# Designing a nanobody against a TfoX N-terminal domain

The target is a bacterial TfoX N-terminal domain-containing protein: MAFDGELAQRVREQWLQVAGTLPDEKRMFGGLCFMLAGNMCCGILGERLLARVGPQAYDALLLEPGASEMDFTGRPMKGMIMVDDAVLSDDEVLQRWLSACFEFVRLLPAK

The starting nanobody, numbered sequentially rather than by an antibody scheme: QVQLQESGGGLVQAGGSLRLSCAASGNIDSTNPMGWYRQAPGKEREFVAGIRSGITRYADSVKGRFTISRDNAKNTVYLQMNSLKPEDTAVYYCAAVEFDRVKFYWGQGTQVTVSS

Backbone model:
């Protein structure tokens, strides 16, 4: 299982712009996870972004282009959205998804 | 700024129908998700239905009974609720989302009470 290295670099660049630091990264679930204060914030599985937007935003953000439920476990994980690579080619779209993740995860207790 | 005004709530017998309306004002259009959430006494607010650019999504508990629609000229979202059940009793909130900041705008809520 691999992850898109170019997408990972774009995530790091936009993360730096928003957070002022580089992300803590961990290899998990067969991909790459980006951590915010010890909490999983987003990840990359193959060419797709896994976005942790939380249960409140989940159903609204599933209406966005390229968004789908996390499907590889056989059950949807509420608060986790898979984002297709086709829409992520636009840096503005990637930035909006990262911001959605930050808005939720920054409210979680640090670990 | 976005403001949302719900209307159409009330008391209805089980099996009946009700239509909720949500008029939106401010900087919002069909590319912003809009929808309905509900909160019953002692329970958490839960998603009911949403719409964005004609694409709809429903909670499983209301599929086949509720229909969301949007009139873009009036910037108004509707929730047609059919075959109502006592468990649909809740305060129904209209919501709109600015995706860029994940900013939720909420209406004041409208009470729906379904009697047996």
């Amino acid at each position: 299982m691999a992850f898109d290295g170019e997408l990972a670099q774009r995530v790091r660049e936009q993360w730096l712009q928003v957070a002022g630091t580089l992300p803590d990264e961990k290899r998990m679930f067969g991909g790459l996870c980006f951590m915010l204060a010890g909490n999983m914030c987003c990840g990359i599985l193959g060419e797709r972004l896994l976005a942790r937007v939380g249960p409140q935003a989940y159903d609204a953000l599933l209406l966005e282009p390229g968004a789908s439920e996390m499907d590889f476990t056989g059950r949807p994980m509420k608060g986790m959205i898979m984002v297709d690579d086709a829409v992520l080619s636009d840096d503005e779209v990637l930035q909006r998804w990262l911001s959605a993740c930050f808005e939720f995860v920054r409210l979680l207790p640090a670990k | 700024q976005v403001q949302l005004q719900e209307s159409g709530g009330g008391l209805v017998q089980a099996g009946g129908s009700l239509r909720l309306s949500c008029a939106a004002s401010g900087n919002i259009d069909s590319t912003n998700p809009m929808g309905w959430y509900r909160q019953a006494p002692g329970k958490e607010r839960e998603f009911v239905a949403g719409i964005r650019s004609g694409i709809t999504r429903y909670a499983d508990s209301v599929k086949g009974r509720f229909t969301i629609s949007r009139d873009n000229a009036k910037n108004t979202v509707y929730l047609q609720m059919n075959s109502l059940k006592p468990e649909d009793t809740a305060v129904y909130y209209c919501a709109a989302v600015e995706f860029d900041r994940v900013k939720f705008y909420w209406g004041q809520g409208t009470q729906v009470t379904v009697s047996s």

All structures and binding changes here are computed predictions, not measurements.

## 1. G50P

The binder's Gly50, in CDR2, grazes target Leu63. Is G50P predicted to bind worse than the starting design?

Result: Yes, far worse. No reliable complex emerges. Proline may crowd the site or distort a backbone that suits glycine.

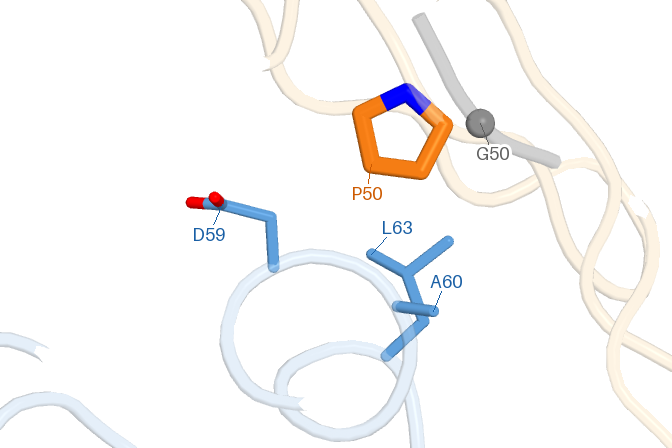
G50P near target Asp59, Ala60 and Leu63, with the old residue gray, the new orange and the target blue. Here and below, any dashes link polar atoms that lie close in one sampled model; the description keeps to bonds found in a majority of the models.

## 2. I51N+I55S

The binder's Ile51 and Ile55, in CDR2, only brush target Leu63. Where does I51N+I55S stand against the incumbent, the best design so far?

Result: Ahead in predicted binding, so both mutations are kept. The new residues remain peripheral, while binder Arg57 gains packing against target Asp59. Polar side chains may suit these positions better, but neither mutation can be credited alone.

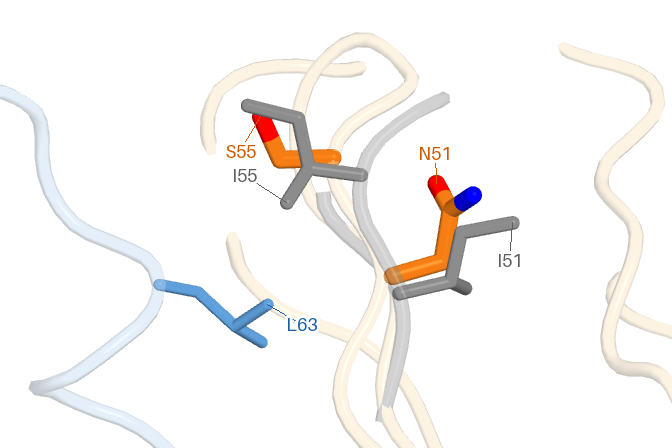
I51N+I55S near target Leu63.

## 3. F104W

The binder's Phe104, in CDR3, rests against target Gln56 and Ala57. Is F104W expected to enhance affinity, reduce it or be neutral?

Result: Affinity-reducing in the model. Tryptophan also reaches target Ala60, but binder Asp100 loses its salt bridge to target Arg96. The larger ring may displace the loop.

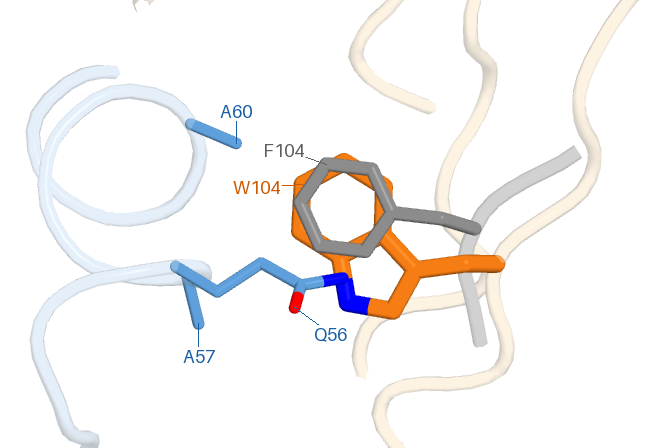
F104W beside target Gln56, Ala57 and Ala60.

## 4. D100G

The binder's Asp100, in CDR3, lies against target Arg96 and pairs with its charge. Is D100G predicted to bind worse?

Result: No, about equally, and the incumbent stays. Glycine forms a backbone-to-backbone hydrogen bond with target Ala100, while binder Val102 leaves target Glu103. Either the new bond compensates or the salt bridge is worth little.

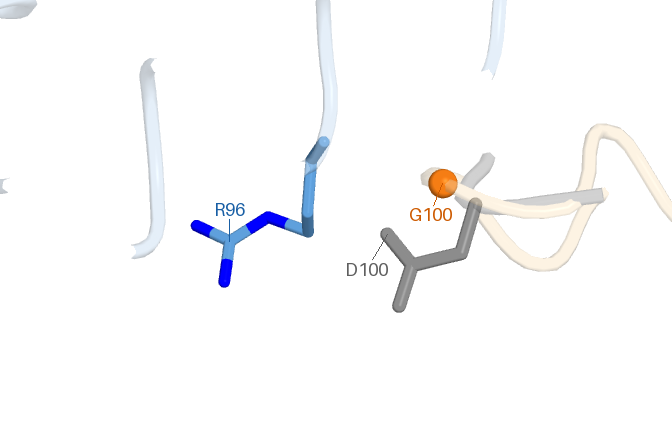
D100G beside target Arg96.

## 5. T56G

The binder's Thr56, in CDR2, has only slight contact with target Leu63. Where does T56G stand against the incumbent?

Result: Behind in predicted binding. Glycine still brushes Leu63, but binder Arg57 loses its packing against target Asp59. A more flexible backbone may position that arginine less well.

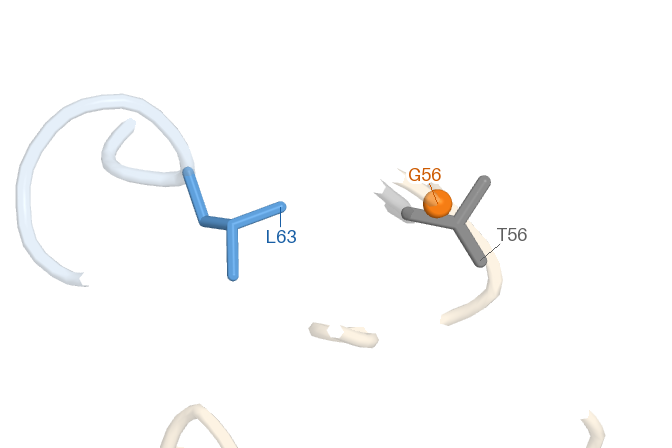
T56G near target Leu63.

## 6. R52L

The binder's Arg52, in CDR2, lies along target Leu63, Glu64 and Pro65, forming a salt bridge with Glu64. How is R52L expected to affect affinity?

Result: Strongly affinity-reducing in the model. Leucine still meets Leu63 and Glu64 but loses Pro65 and the salt bridge. Arginine's reach and charge probably both matter.

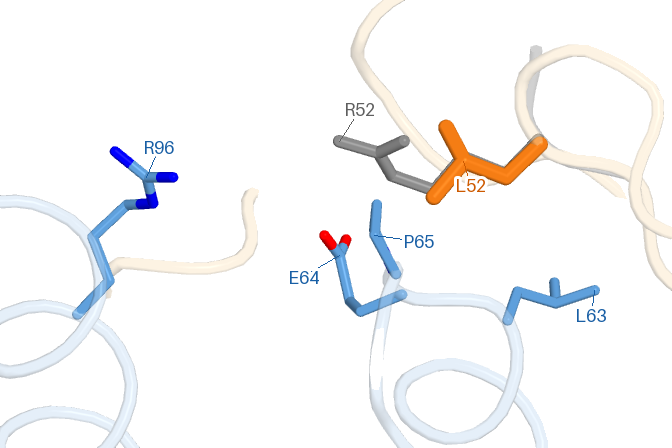
R52L with target Leu63, Glu64, Pro65 and Arg96.

## 7. R52H

Histidine now replaces binder Arg52, the partner of target Glu64. Is R52H predicted to bind worse?

Result: Yes, far worse. The model cannot place the binder with confidence. Histidine is shorter and mostly uncharged at neutral pH, so it probably cannot reproduce the salt bridge.

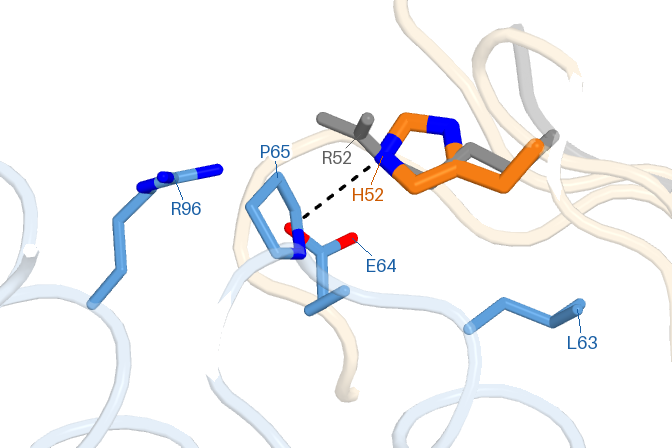
R52H with target Leu63, Glu64, Pro65 and Arg96.

## 8. F99Y

The binder's Phe99, in CDR3, nestles among target Leu61, Glu64, Arg96 and Trp97. Where does F99Y stand against the incumbent?

Result: Far behind in predicted binding. Tyrosine hydrogen-bonds to Glu64 but loses Trp97, and binder Asp100 parts from Arg96. The hydroxyl seems to pull the ring out of a partly hydrophobic pocket, costing more than the new bond repays.

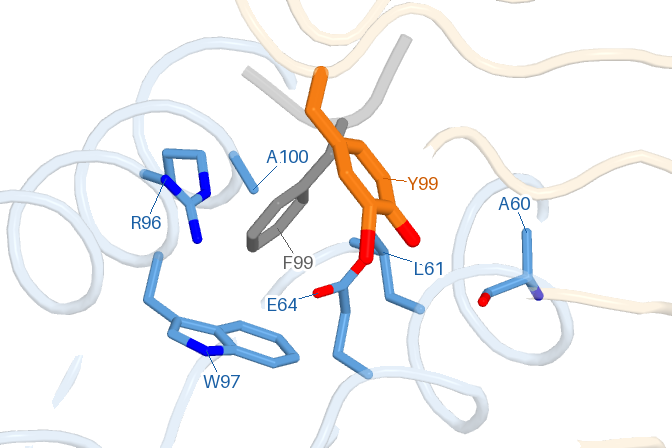
F99Y among target Ala60, Leu61, Glu64, Arg96, Trp97 and Ala100.

## 9. F104Y

The binder's Phe104 covers target Gln56 and Ala57. Is F104Y expected to enhance affinity, reduce it or be neutral?

Result: Strongly affinity-reducing in the model. Tyrosine retains only Ala57. Its hydroxyl finds no evident partner and may disturb how the ring sits.

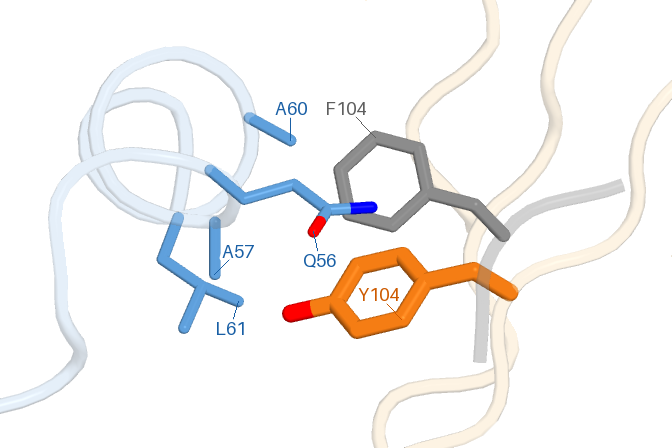
F104Y with target Gln56, Ala57, Ala60 and Leu61.

## 10. G50R

The binder's Gly50 sits at the edge of target Leu63. Is G50R predicted to bind worse?

Result: Yes, far worse. No dependable binding mode is found. Although target Asp59 offers a negative charge nearby, arginine probably cannot fit without upsetting the interface.

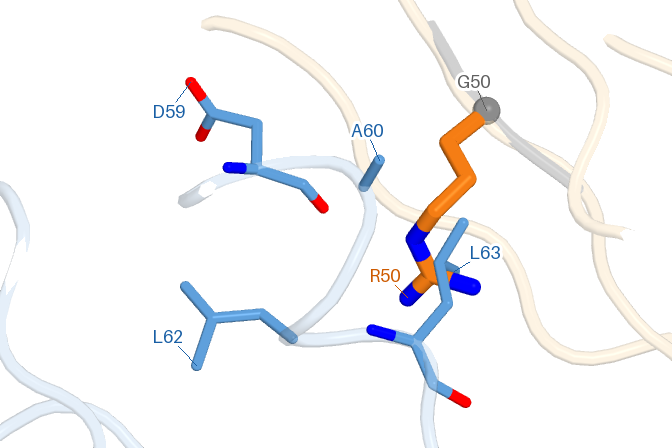
G50R laid onto the earlier design's pose, with target Asp59, Ala60, Leu62 and Leu63.

## 11. R57S+V102A

The binder's Arg57, in CDR2, lies across target Asp59, Leu62 and Leu63, with salt bridges to Asp59 and Glu69. Its Val102, in CDR3, touches target Ala100 and Glu103. Where does R57S+V102A stand against the incumbent?

Result: Far behind in predicted binding. The complex becomes uncertain. Losing arginine's charge is a plausible cause, but the smaller residue at 102 may contribute.

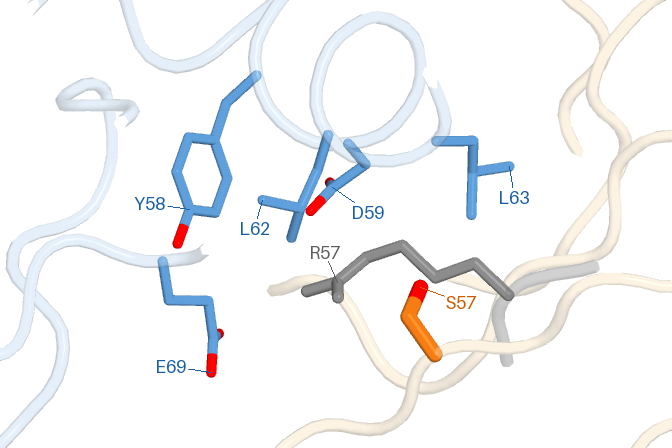
R57S with target Tyr58, Asp59, Leu62, Leu63 and Glu69.

## 12. P33I

The binder's Pro33, in CDR1, only skims target Ala60, Leu63 and Glu64. How is P33I expected to affect affinity?

Result: Affinity-enhancing in the model, and it joins the incumbent. Isoleucine sits firmly against those residues and target Leu61, probably filling hydrophobic space that proline leaves open. Elsewhere, binder Tyr37 hydrogen-bonds to the backbone of target Gln56, binder Trp106 replaces Phe104 against that glutamine, and binder Val102 reaches target Ser99.

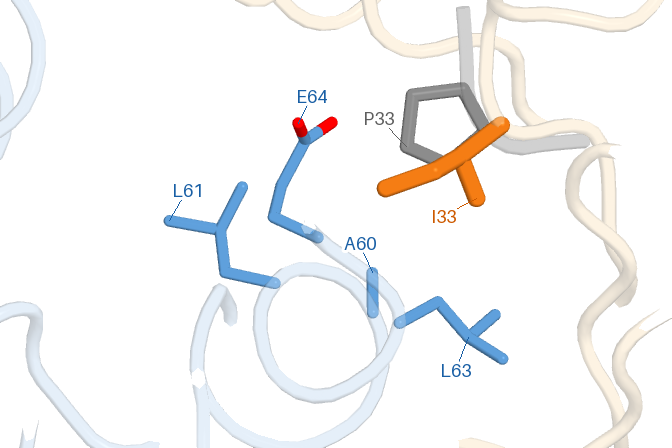
P33I with target Ala60, Leu61, Leu63 and Glu64.

## 13. G50E+V102Y

The binder's Gly50 grazes target Leu63, and its Val102 meets target Ser99, Ala100 and Glu103. Is G50E+V102Y predicted to bind worse?

Result: Yes, far worse. No convincing arrangement emerges. Glutamate near target Asp59 may add repulsion at an already sensitive position, though tyrosine's share cannot be separated.

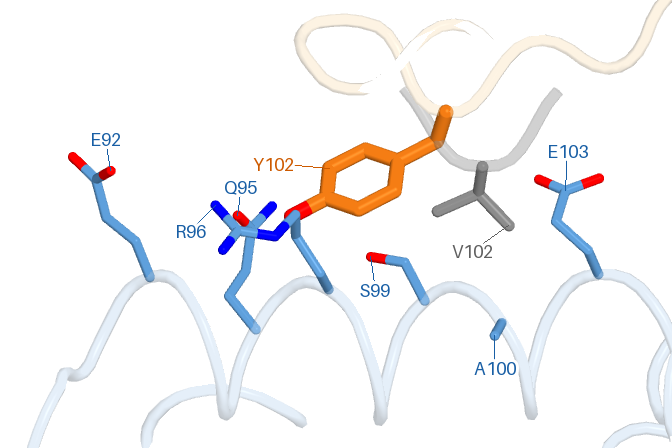
V102Y laid onto the earlier design's pose, with target Glu92, Gln95, Arg96, Ser99, Ala100 and Glu103.

## 14. G50M

The binder's Gly50 has no side chain to offer nearby target Leu63. Where does G50M stand against the incumbent?

Result: Behind in predicted binding. Methionine settles against target Ala60 and Leu63, but binder Ile33 loses its packing with target Leu61, Leu63 and Glu64. The two side chains apparently compete for space.

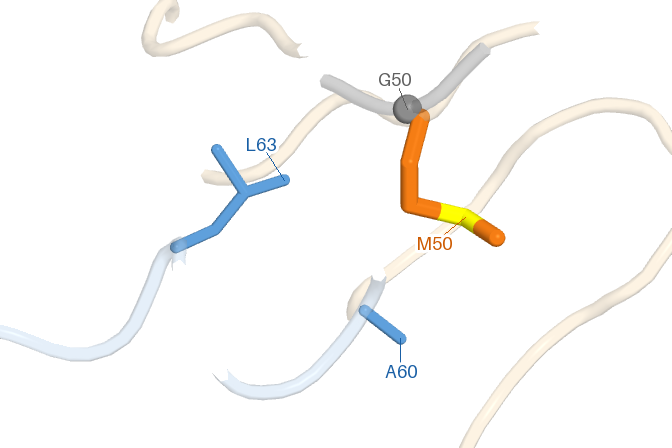
G50M beside target Ala60 and Leu63.

## 15. R57Y+F104W

The binder's Arg57 bridges to target Asp59 and Glu69, and its Phe104 now rests on target Ala57 and Ala60. How is R57Y+F104W expected to affect affinity?

Result: Affinity-reducing in the model. Tryptophan keeps both alanines. Tyrosine preserves arginine's packing and hydrogen-bonds to Asp59, but the salt bridges vanish, which may explain the decline.

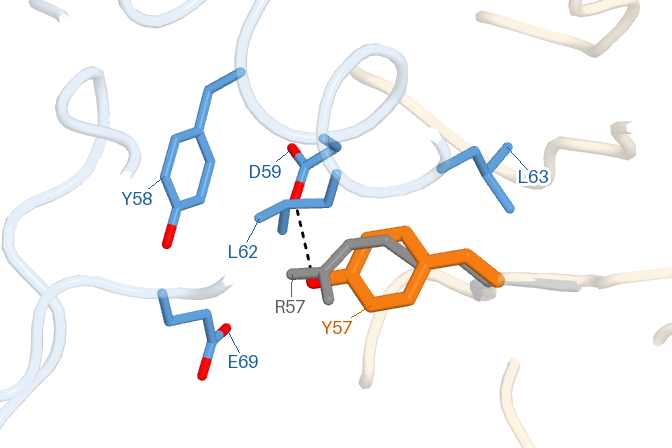
R57Y with target Tyr58, Asp59, Leu62, Leu63 and Glu69.

## 16. G50S

Serine is a small addition at binder Gly50, beside target Leu63. Is G50S predicted to bind worse?

Result: Yes, far worse. Serine merely brushes target Asp59 and Leu63, which does not explain the drop. Since it suffers more than methionine, size alone is unlikely to be the cause. Glycine's backbone freedom may matter too.

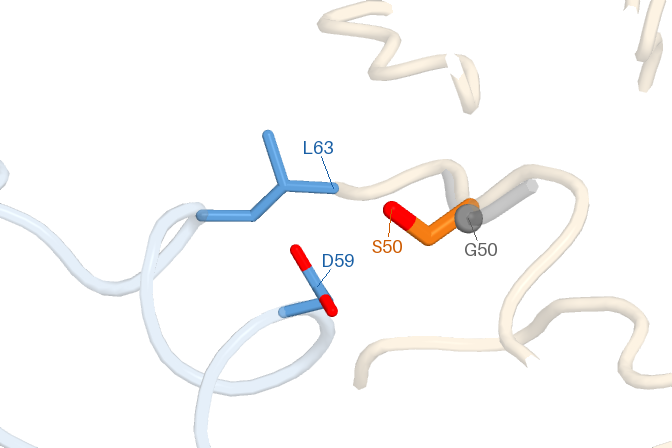
G50S near target Asp59 and Leu63.

## 17. F104W

The binder's Phe104 contacts target Ala57 and Ala60 in an incumbent that now carries Ile33. Where does F104W alone stand?

Result: Ahead in predicted binding, so it is kept. Tryptophan covers the same alanines. Binder Phe47 gains target Ala60, binder Val102 trades target Glu103 for Arg96, and binder Trp106 leaves target Gln56.

This mutation loses in candidate 3, so Ile33 seems to reseat the binder in a way that accommodates the larger ring. The result also points to R57Y as the liability in candidate 15.

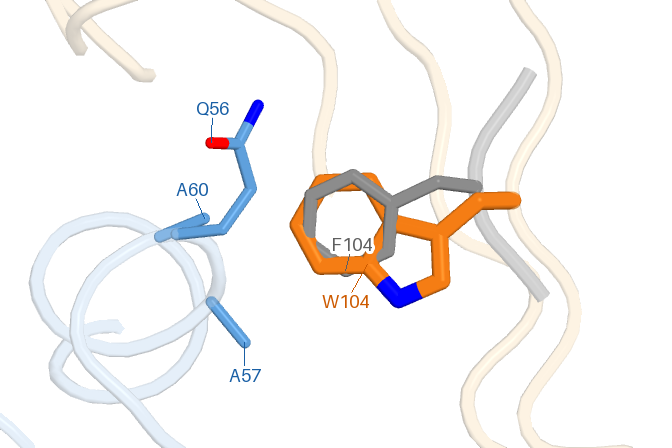
F104W with target Gln56, Ala57 and Ala60.

## 18. R57A+D100I

The binder's Arg57 forms salt bridges with target Asp59 and Glu69, as its Asp100 does with target Arg96. How is R57A+D100I expected to affect affinity?

Result: Strongly affinity-reducing in the model. Alanine retains only target Leu63, and isoleucine touches Arg96 without pairing with its charge. Because D100G is neutral, losing arginine is the likelier cause, though neither mutation is isolated.

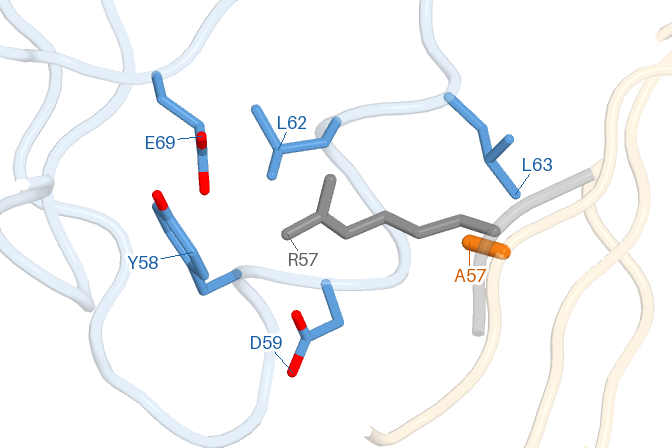
R57A with target Tyr58, Asp59, Leu62, Leu63 and Glu69.

## 19. W104Y

The binder's Trp104 lies over target Ala57 and Ala60. Is W104Y predicted to bind worse?

Result: Yes, worse. Tyrosine only skims target Ala57, Leu61 and Ala100. As in candidate 9, a hydroxyl-tipped ring seems to sit poorly on this nonpolar patch.

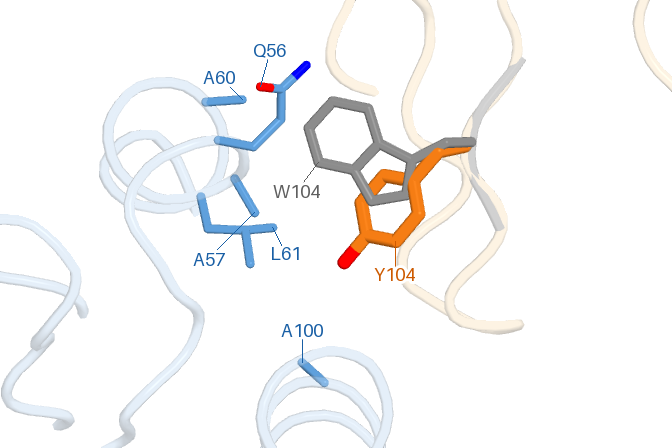
W104Y with target Gln56, Ala57, Ala60, Leu61 and Ala100.

## What does this target want from a binder?

The best design is candidate 17, carrying P33I+I51N+I55S+F104W. It has a confidently modelled interface and is predicted to bind far better than the start.

Its sequence is: QVQLQESGGGLVQAGGSLRLSCAASGNIDSTNIMGWYRQAPGKEREFVAGNRSGSTRYADSVKGRFTISRDNAKNTVYLQMNSLKPEDTAVYYCAAVEFDRVKWYWGQGTQVTVSS

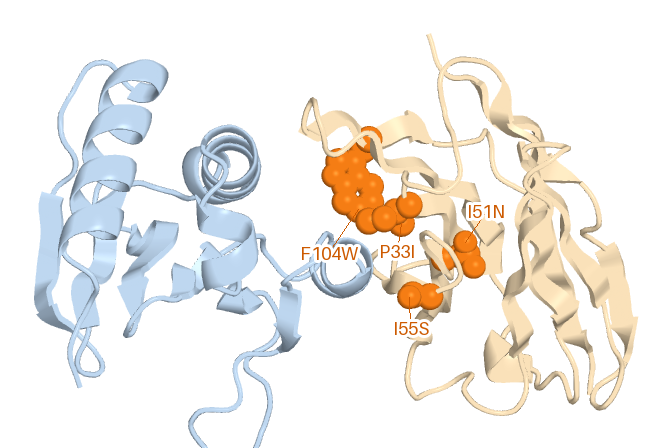
The final complex, target pale blue and binder pale orange, with side chains that differ from the start as orange spheres.

The predictions favor hydrophobic side chains over the target helix spanning Tyr58 to Leu63 and its neighbors. Binder Ile33 covers target Ala60, Leu61 and Leu63, while binder Phe99 fits between target Leu61 and Trp97. Tryptophan at binder position 104 suits target Ala57 and Ala60, but wins only with Ile33 present. The binder's framework Tyr37 and Phe47 and its CDR3 Val102 add contacts, though none is tested alone.

They also favor long, positive side chains facing the target's acids: binder Arg52 for Glu64, and binder Arg57 for Asp59 and Glu69. The binder's Asp100 appears more negotiable, and the polar pair Asn51 and Ser55 is preferred to the isoleucines.

They disfavor replacing the binder's Gly50 or either of those arginines, putting glycine at 56, and placing tyrosine at 99 or 104. An added contact seems to help only when the surrounding ones can accommodate it.